Tuning a nanobody against an HTH cro/C1-type domain-containing protein

The target is an HTH cro/C1-type domain-containing protein: MQSPLRILRKSQGMTLSCVAKGVDIDPGNLSRIERGQQIASLDIAERLVRFFSGKINELEILYPHRYSNCTGASTDIKPQE

The starting nanobody, numbered sequentially rather than by an antibody scheme: EVQLLESGGGEVQPGGSLRLSCAASGFTVSDELMSWYRQAPGKQREWVSVITSDGIIAYAESVKGRFTISRDNAKNTLYLQMSSLRAEDTAVYYCTSLLSDGRSIWDTVNYWGQGTLVTVKP

Backbone model:
């Protein structure tokens, strides 16, 4: 299952280790959170929102199953000429 | 209008250094997640480095210790200082920003510059 967090991280090409280090959590914990196998604490969710500069919200992190079918929107845009 | 303009690319000998610049307009660099990517000939685009609005910095393992990302808020410009360059660093380097009208992934858009070519001569 691809959560909003996993979609965002992968769209940026960042590794689990990169993001996990940036928010000071174990990469295994981050993997389980972004796959919906573990619920993030409120503190970790807030740190992830700050890491991504508010481009993802806490609800998208805490309740990934709720948002997995909301849209097919792409976060990639080709360079402008 | 959001625009990103990279510069500073060129040819360099192995072990040399270059500083790439990315002049931004239409938004404030220090408020956003800013990244560098690169694409070598015939290869997929790969992430190189990020600096977040909170100042968190990360690098791809292949460039850690050799590249430094930074920004100059007065000039609204992102930099990538590259040192100890190797032939495998030859690529077009792109500046990117992750922008949003709201606090949701679904309102979030990546913007890309045109790229600047870095060639490390054998």
């Amino acid at each position: 299952m691809q959560s909003p967090l996993r979609i965002l991280r992968k769209s940026q090409g960042m590794t689990l280790s990169c993001v996990a280090k940036g928010v000071d959590i174990d990469p295994g914990n981050l993997s389980r959170i972004e796959r919906g196998q573990q619920i993030a604490s409120l503190d970790i969710a807030e740190r992830l929102v700050r890491f991504f500069s508010g481009k993802i919200n806490e609800l998208e992190i805490l309740y990934p199953h709720r948002y997995s079918n909301c849209t097919g929107a792409s976060t990639d845009i080709k360079p402008q000429e | 209008e959001v625009q990103l303009l990279e510069s500073g690319g060129g040819e360099v000998q192995p072990g040399g250094s270059l500083r790439l610049s990315c002049a931004a307009s239409g938004f404030t660099v220090s408020d956003e997640l800013m990244s560098w990517y690169r694409q070598a000939p015939g290869k997929q685009r790969e992430w190189v480095s990020v600096i977040t609005s909170d100042g968190i910095i990360a690098y791809a393992e292949s460039v850690k210790g050799r590249f430094t990302i930074s920004r100059d808020n007065a000039k609204n410009t992102l930099y990538l200082q590259m040192s100890s360059l190797r032939a495998e660093d030859t690529a077009v380097y792109y500046c990117t920003s992750l922008l949003s009208d709201g606090r949701s992934i679904w309102d979030t858009v990546n913007y890309w510059g045109q790229g600047t070519l870095v060639t490390v001569k054998p």

All structures and binding changes here are computed by a model that judges predicted interfaces, and none is measured.

True or false: I to V at position 56 would boost the binder's affinity for the target. False; predicted affinity stays level. This CDR2 isoleucine rests against the target's G22 and F51, and valine, one carbon smaller, still reaches both. The extra carbon seems dispensable. The starting design remains the incumbent, the best so far, on which the next mutation is made.

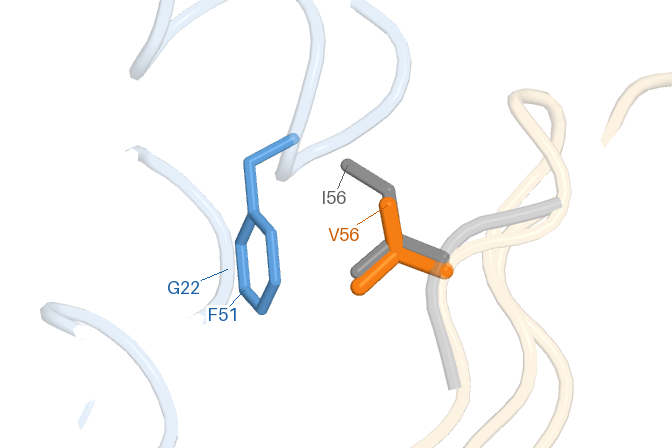
I to V at position 56, with the old side chain in gray, the new one in orange, and target residues G22 and F51 in blue. In every panel, a dashed line is a polar contact in that particular model; the text counts only contacts that most of the models share.

How would S to Y at position 53 change the binder's engagement with the target? It leaves predicted engagement about the same. The CDR2 serine hydrogen bonds to the target's own S53 through both backbone and side chain. The tyrosine variant cannot be placed reliably, so contacts cannot explain the tie. The serine stays.

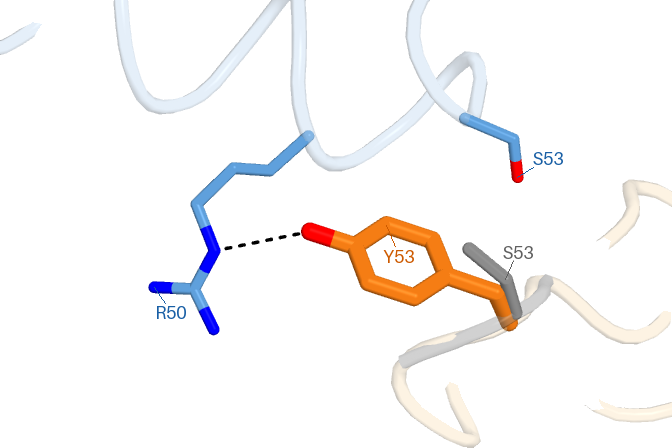
S to Y at position 53, with target R50 and S53.

Can you tell how binding shifts, if at all, with N to Y at position 110? It hardly shifts in the prediction. This CDR3 asparagine hydrogen bonds to the target's Q12 and the backbone of its T75, whereas tyrosine lies against the target's T75 and D76. Trading hydrogen bonds for packing appears to be an even exchange, and the incumbent stands.

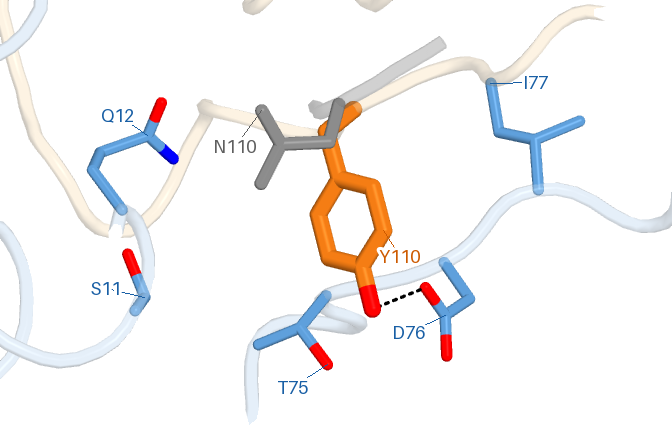
N to Y at position 110, with target Q12, T75 and D76.

Would ordering S to I at position 35 give us a better binder? No, a binder predicted to be equivalent, so serine remains. This CDR1 residue only grazes the target's Q12, and isoleucine only grazes Q12 and M14. Added hydrophobic bulk probably earns little unless it meets the target closely.

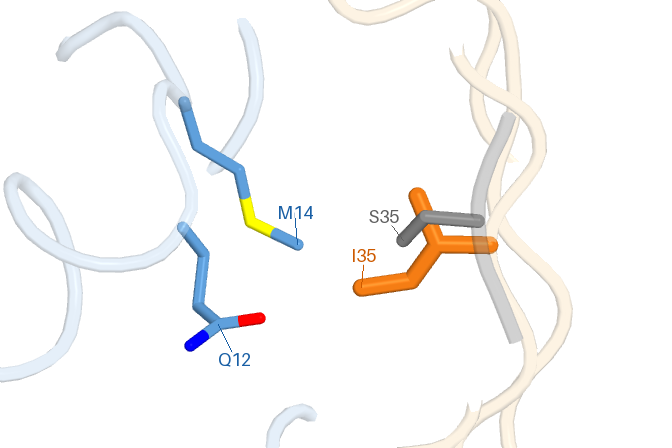
S to I at position 35, with target Q12 and M14.

If A to V at position 58 were adopted, would it be worth keeping? Yes, predicted binding improves, and this variant becomes the incumbent. The CDR2 alanine scarcely reaches the target's C18, while valine packs against both C18 and F51. Its additional methyl groups likely fill a gap beside these nonpolar helix residues.

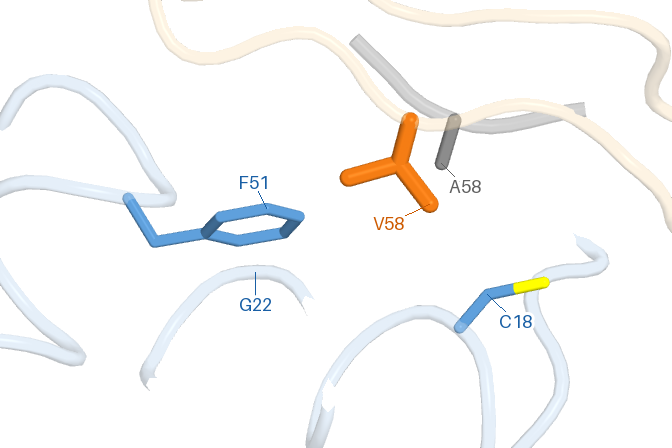
A to V at position 58, with target C18, G22 and F51.

Does I to Y at position 56 cost us anything? Yes, predicted binding drops, and isoleucine is retained. It sits against the target's G22 and F51, but the tyrosine variant has no trustworthy structure to compare. Since valine is tolerated here, the site may suit a compact aliphatic group better than a long ring with a polar tip.

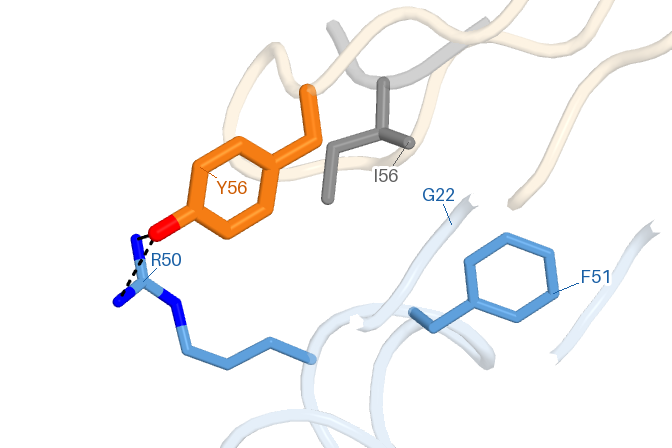
I to Y at position 56, with target G22, R50 and F51.

True or false: L to T at position 33 would raise affinity. False; modelled affinity holds steady, and the incumbent is unchanged. The CDR1 leucine leans on the target's F52, while threonine hydrogen bonds to the target's S53 and F51 backbone. Some contacts appear elsewhere, but binder E32 loses its salt bridge to target K55, and binder S53 loses its hydrogen bonds. The gains and losses plausibly cancel.

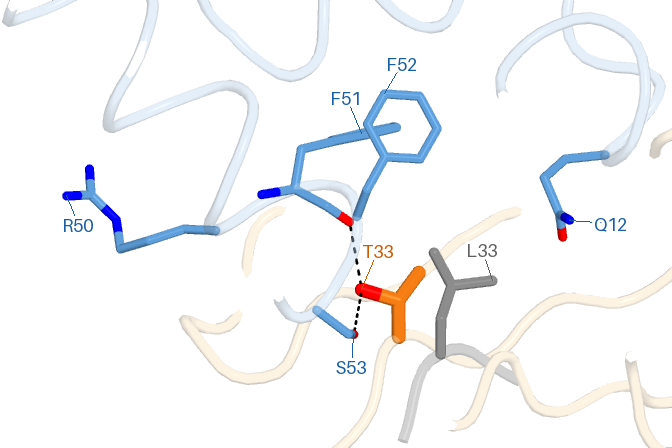
L to T at position 33, with target F51, F52 and S53.

What would S to N at position 104 do to engagement? Computed engagement is essentially unchanged, so serine is kept. This CDR3 residue hydrogen bonds to the target's E60, whereas asparagine merely brushes E60 and the target loop from G54 to N57. That bond may be worth little, as is common where water can substitute for a partner.

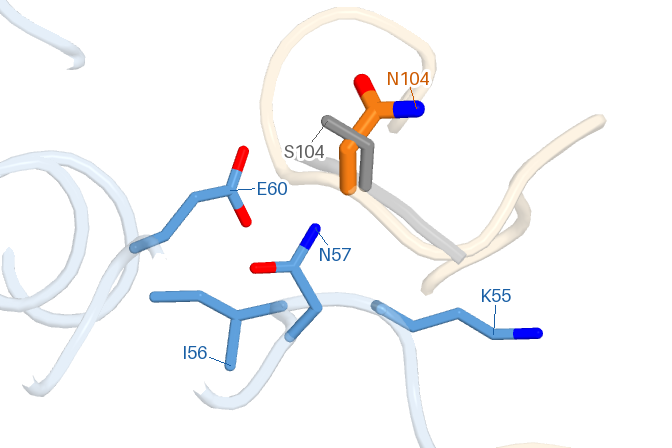
S to N at position 104, with target K55, I56, N57 and E60.

And how does binding shift with S to H at position 104? There is no appreciable predicted shift, and histidine is set aside. It replaces the bond to the target's E60 with one to the target's N57. With serine, asparagine and histidine faring alike, no particular hydrogen bond seems necessary from this side chain.

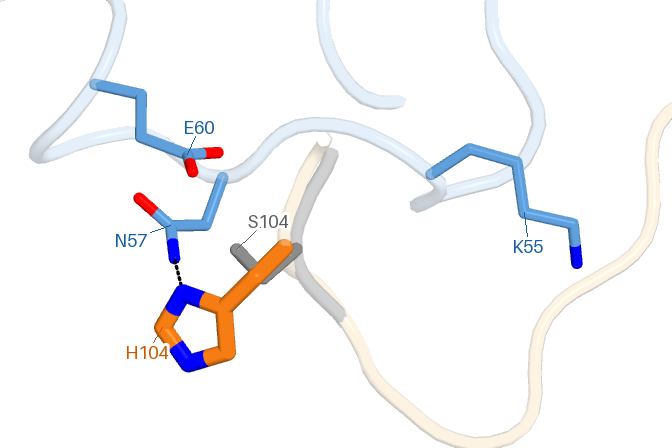
S to H at position 104, with target K55, N57 and E60.

Would T to L at position 52 give us a better binder than we have now? No, one predicted to be far worse. The CDR2 threonine, which stays, nestles against the target's F51. The leucine variant yields no dependable arrangement, so we can only infer the cause: a longer side chain may not fit here, however well its chemistry matches phenylalanine.

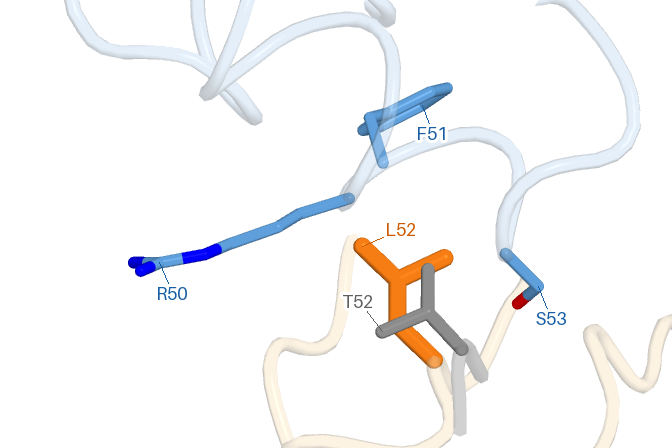
T to L at position 52, with target R50, F51 and S53.

Would S to N at position 53 be worth keeping? Not especially; predicted binding barely changes, and it is not carried forward. Asparagine preserves serine's side-chain hydrogen bond to the target's S53 and adds packing there, but gives up the backbone bond. Together with the tyrosine result, this suggests a permissive position.

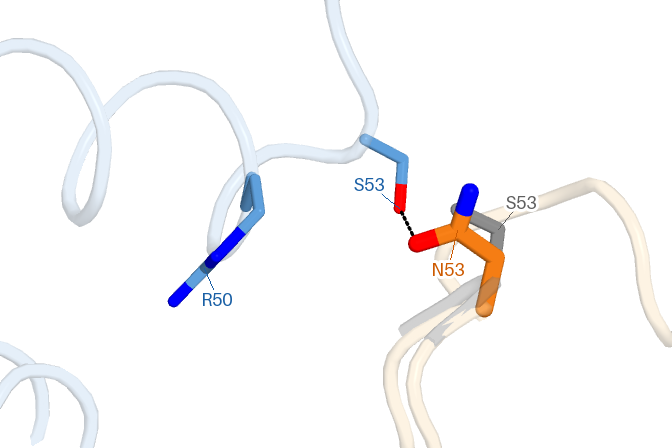
S to N at position 53, with target R50 and S53.

Is there a price for I to V at position 105? No, modelled binding holds, though a tie leaves isoleucine in place. This CDR3 residue packs against the target's P4, I7, L8, E60 and A73. Valine lets go of I7 and A73 but keeps the rest, along with the backbone hydrogen bonds. The binder's W106 picks up the contact with I7, which may compensate.

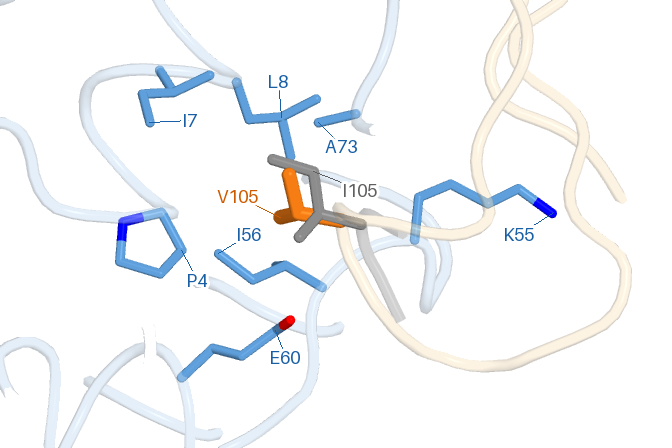
I to V at position 105, with target P4, I7, L8, E60 and A73.

True or false: L to F at position 33 would increase affinity. True, predicted affinity rises sharply, and this mutation joins V58 in the incumbent. Where leucine packs only against the target's F52, phenylalanine reaches Q12, F51 and F52. The binder's Y37 also gains a hydrogen bond to the Q12 side chain, although its V50 leaves the target's M14. A broad nonpolar ring probably makes a good partner for the target's neighboring phenylalanines.

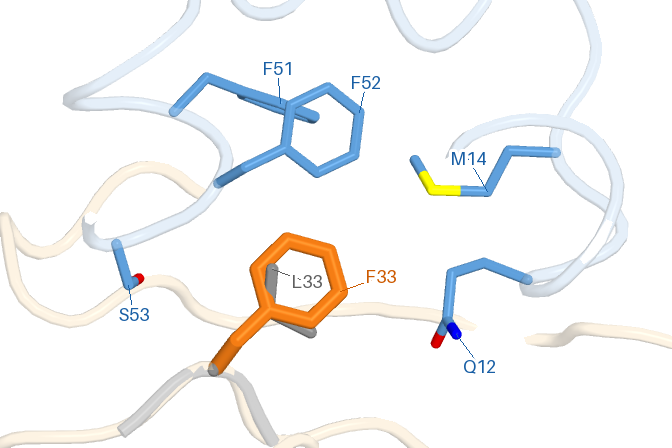
L to F at position 33, with target Q12, M14, F51 and F52.

How would S to G at position 100 alter engagement? It strengthens predicted engagement, and glycine enters the incumbent. Either residue at this CDR3 position only skims the target's K55, so direct contact does not explain the gain. The binder's T108 now packs against K55, and perhaps glycine's backbone freedom lets the loop settle closer.

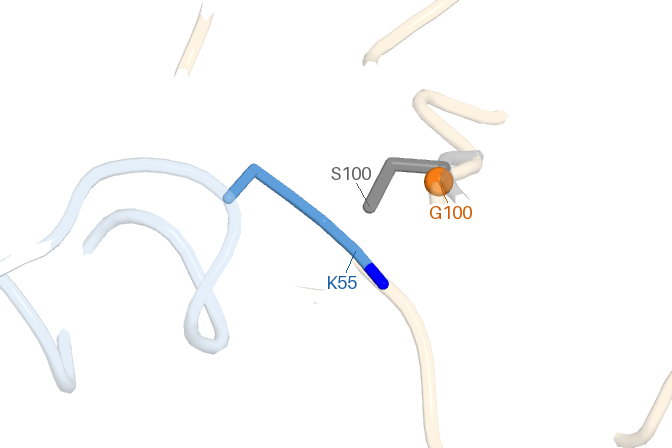
S to G at position 100, with target K55.

Which way does binding move, if at all, with T to S at position 52? It stays about level in the model, and threonine remains. Serine lacks threonine's methyl group yet still contacts the target's F51. Set beside the leucine step, this suggests that being small matters more here than being hydrophobic.

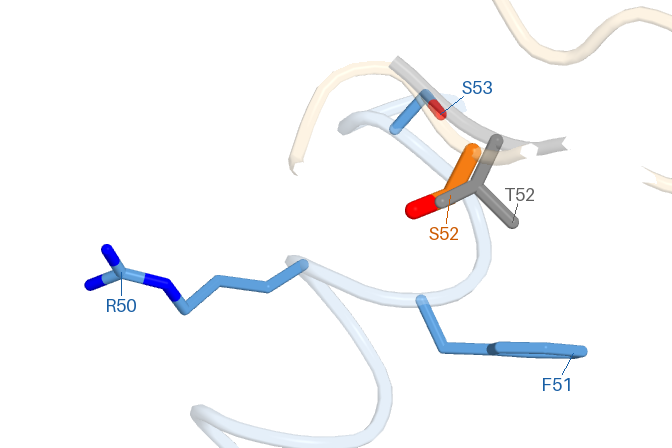
T to S at position 52, with target R50, F51 and S53.

Would ordering F to H at position 33 get us a better binder? No, the prediction is a much worse one, so phenylalanine stays. Histidine still touches the target's F52, but exchanges packing against F51 for hydrogen bonds to that residue's backbone and to target S53. The binder's Y37 also loses its bond to the target's Q12 side chain. Apparently a ring alone is not enough, and histidine may be too small and polar for this patch.

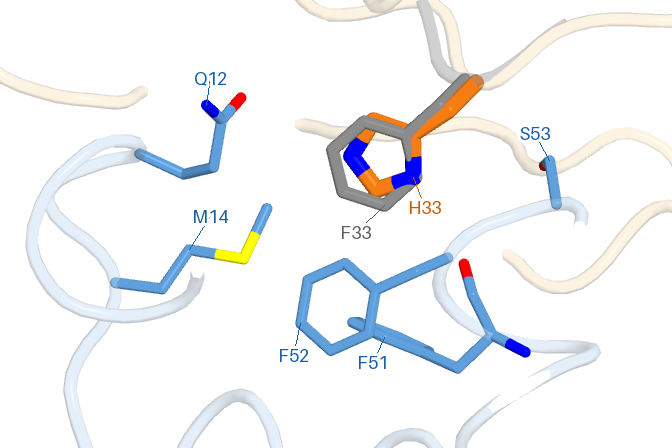
F to H at position 33, with target Q12, F51, F52 and S53.

If we adopted L to S at position 98, should we keep it? No, computed binding declines steeply, and we retain leucine. This CDR3 residue lies against the target's Q12 and K55. Serine still meets Q12 and hydrogen bonds to the target's S11 backbone, but the nanobody now docks differently. Leucine may help anchor the original arrangement by covering the carbon-rich stems of those polar side chains.

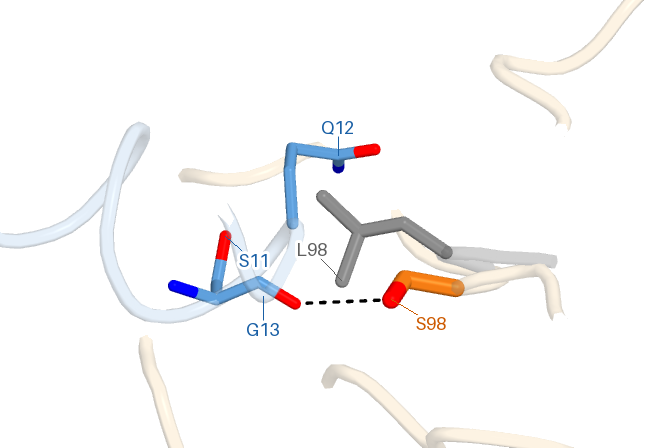
L to S at position 98, with the old binder laid onto the new pose beside target S11, Q12 and G13.

Does F to L at position 33 cost anything, now that G100 is present? Yes, predicted binding weakens, and the incumbent stands. Leucine touches the target's F51 and F52 this time, as phenylalanine does, but the bond from binder Y37 to the target's Q12 side chain disappears, and binder I56 loses contact with F51. Leucine probably fills the space less fully, even with the same partners.

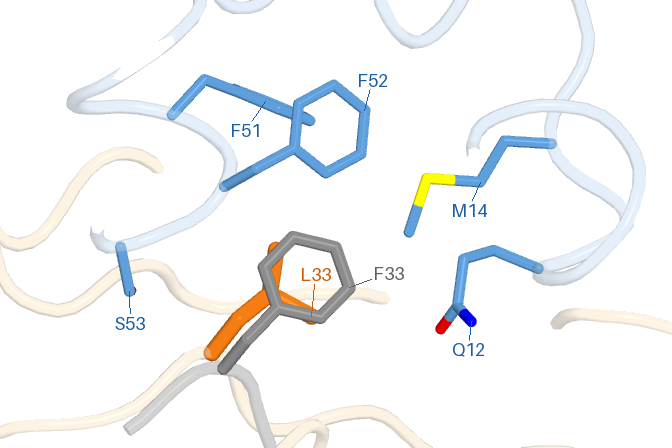
F to L at position 33, with target Q12, M14, F51 and F52.

True or false: V to W at position 58 would boost affinity. False; predicted affinity falls a long way, and valine is kept. Valine fits against the target's C18 and F51, whereas tryptophan leaves C18 and spreads over K21, G22 and F51. The binder shifts, and its T52 and I56 both come away from F51. The large ring seems to overfill a space that alanine underfills.

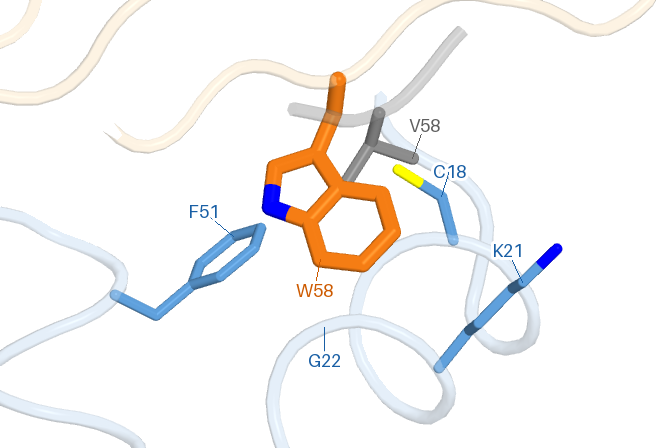
V to W at position 58, with target C18, K21, G22 and F51.

The best design overall carries A to V at position 58, L to F at position 33 and S to G at position 100. It is predicted to bind far better than the start, with moderate confidence in its modelled interface.

Its sequence is: EVQLLESGGGEVQPGGSLRLSCAASGFTVSDEFMSWYRQAPGKQREWVSVITSDGIIVYAESVKGRFTISRDNAKNTLYLQMSSLRAEDTAVYYCTSLLGDGRSIWDTVNYWGQGTLVTVKP

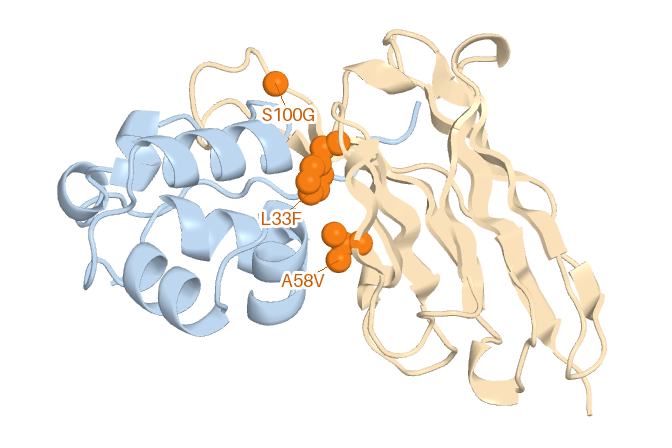
The final complex, with the target in pale blue, the binder in pale orange, and the side chains that differ from the start as orange spheres.

So what does this target want from a binder? The predictions favor nonpolar side chains of well-matched size around its F51, F52 and C18. On the binder, that means phenylalanine at position 33, valine at 58, isoleucine or valine at 56, and a small threonine or serine at 52. In CDR3 they favor leucine at 98, against the target's Q12 and K55, and glycine at 100. Either isoleucine or valine at 105 serves on the helix bearing the target's P4 and L8.

Around this core, the final model has salt bridges from binder E32 and D54 to target K55 and R50, respectively. In the framework, Y37 hydrogen bonds to the target's Q12, and W47 covers its G13, M14 and C18. No step mutates these binder residues, so their worth is untested. Binder positions 35, 53, 104 and 110 accept the substitutions tried without benefit.

The predictions argue against extra bulk, as with leucine at 52, tyrosine at 56 or tryptophan at 58, and against giving up the packing of the binder's F33 or L98 for a new hydrogen bond.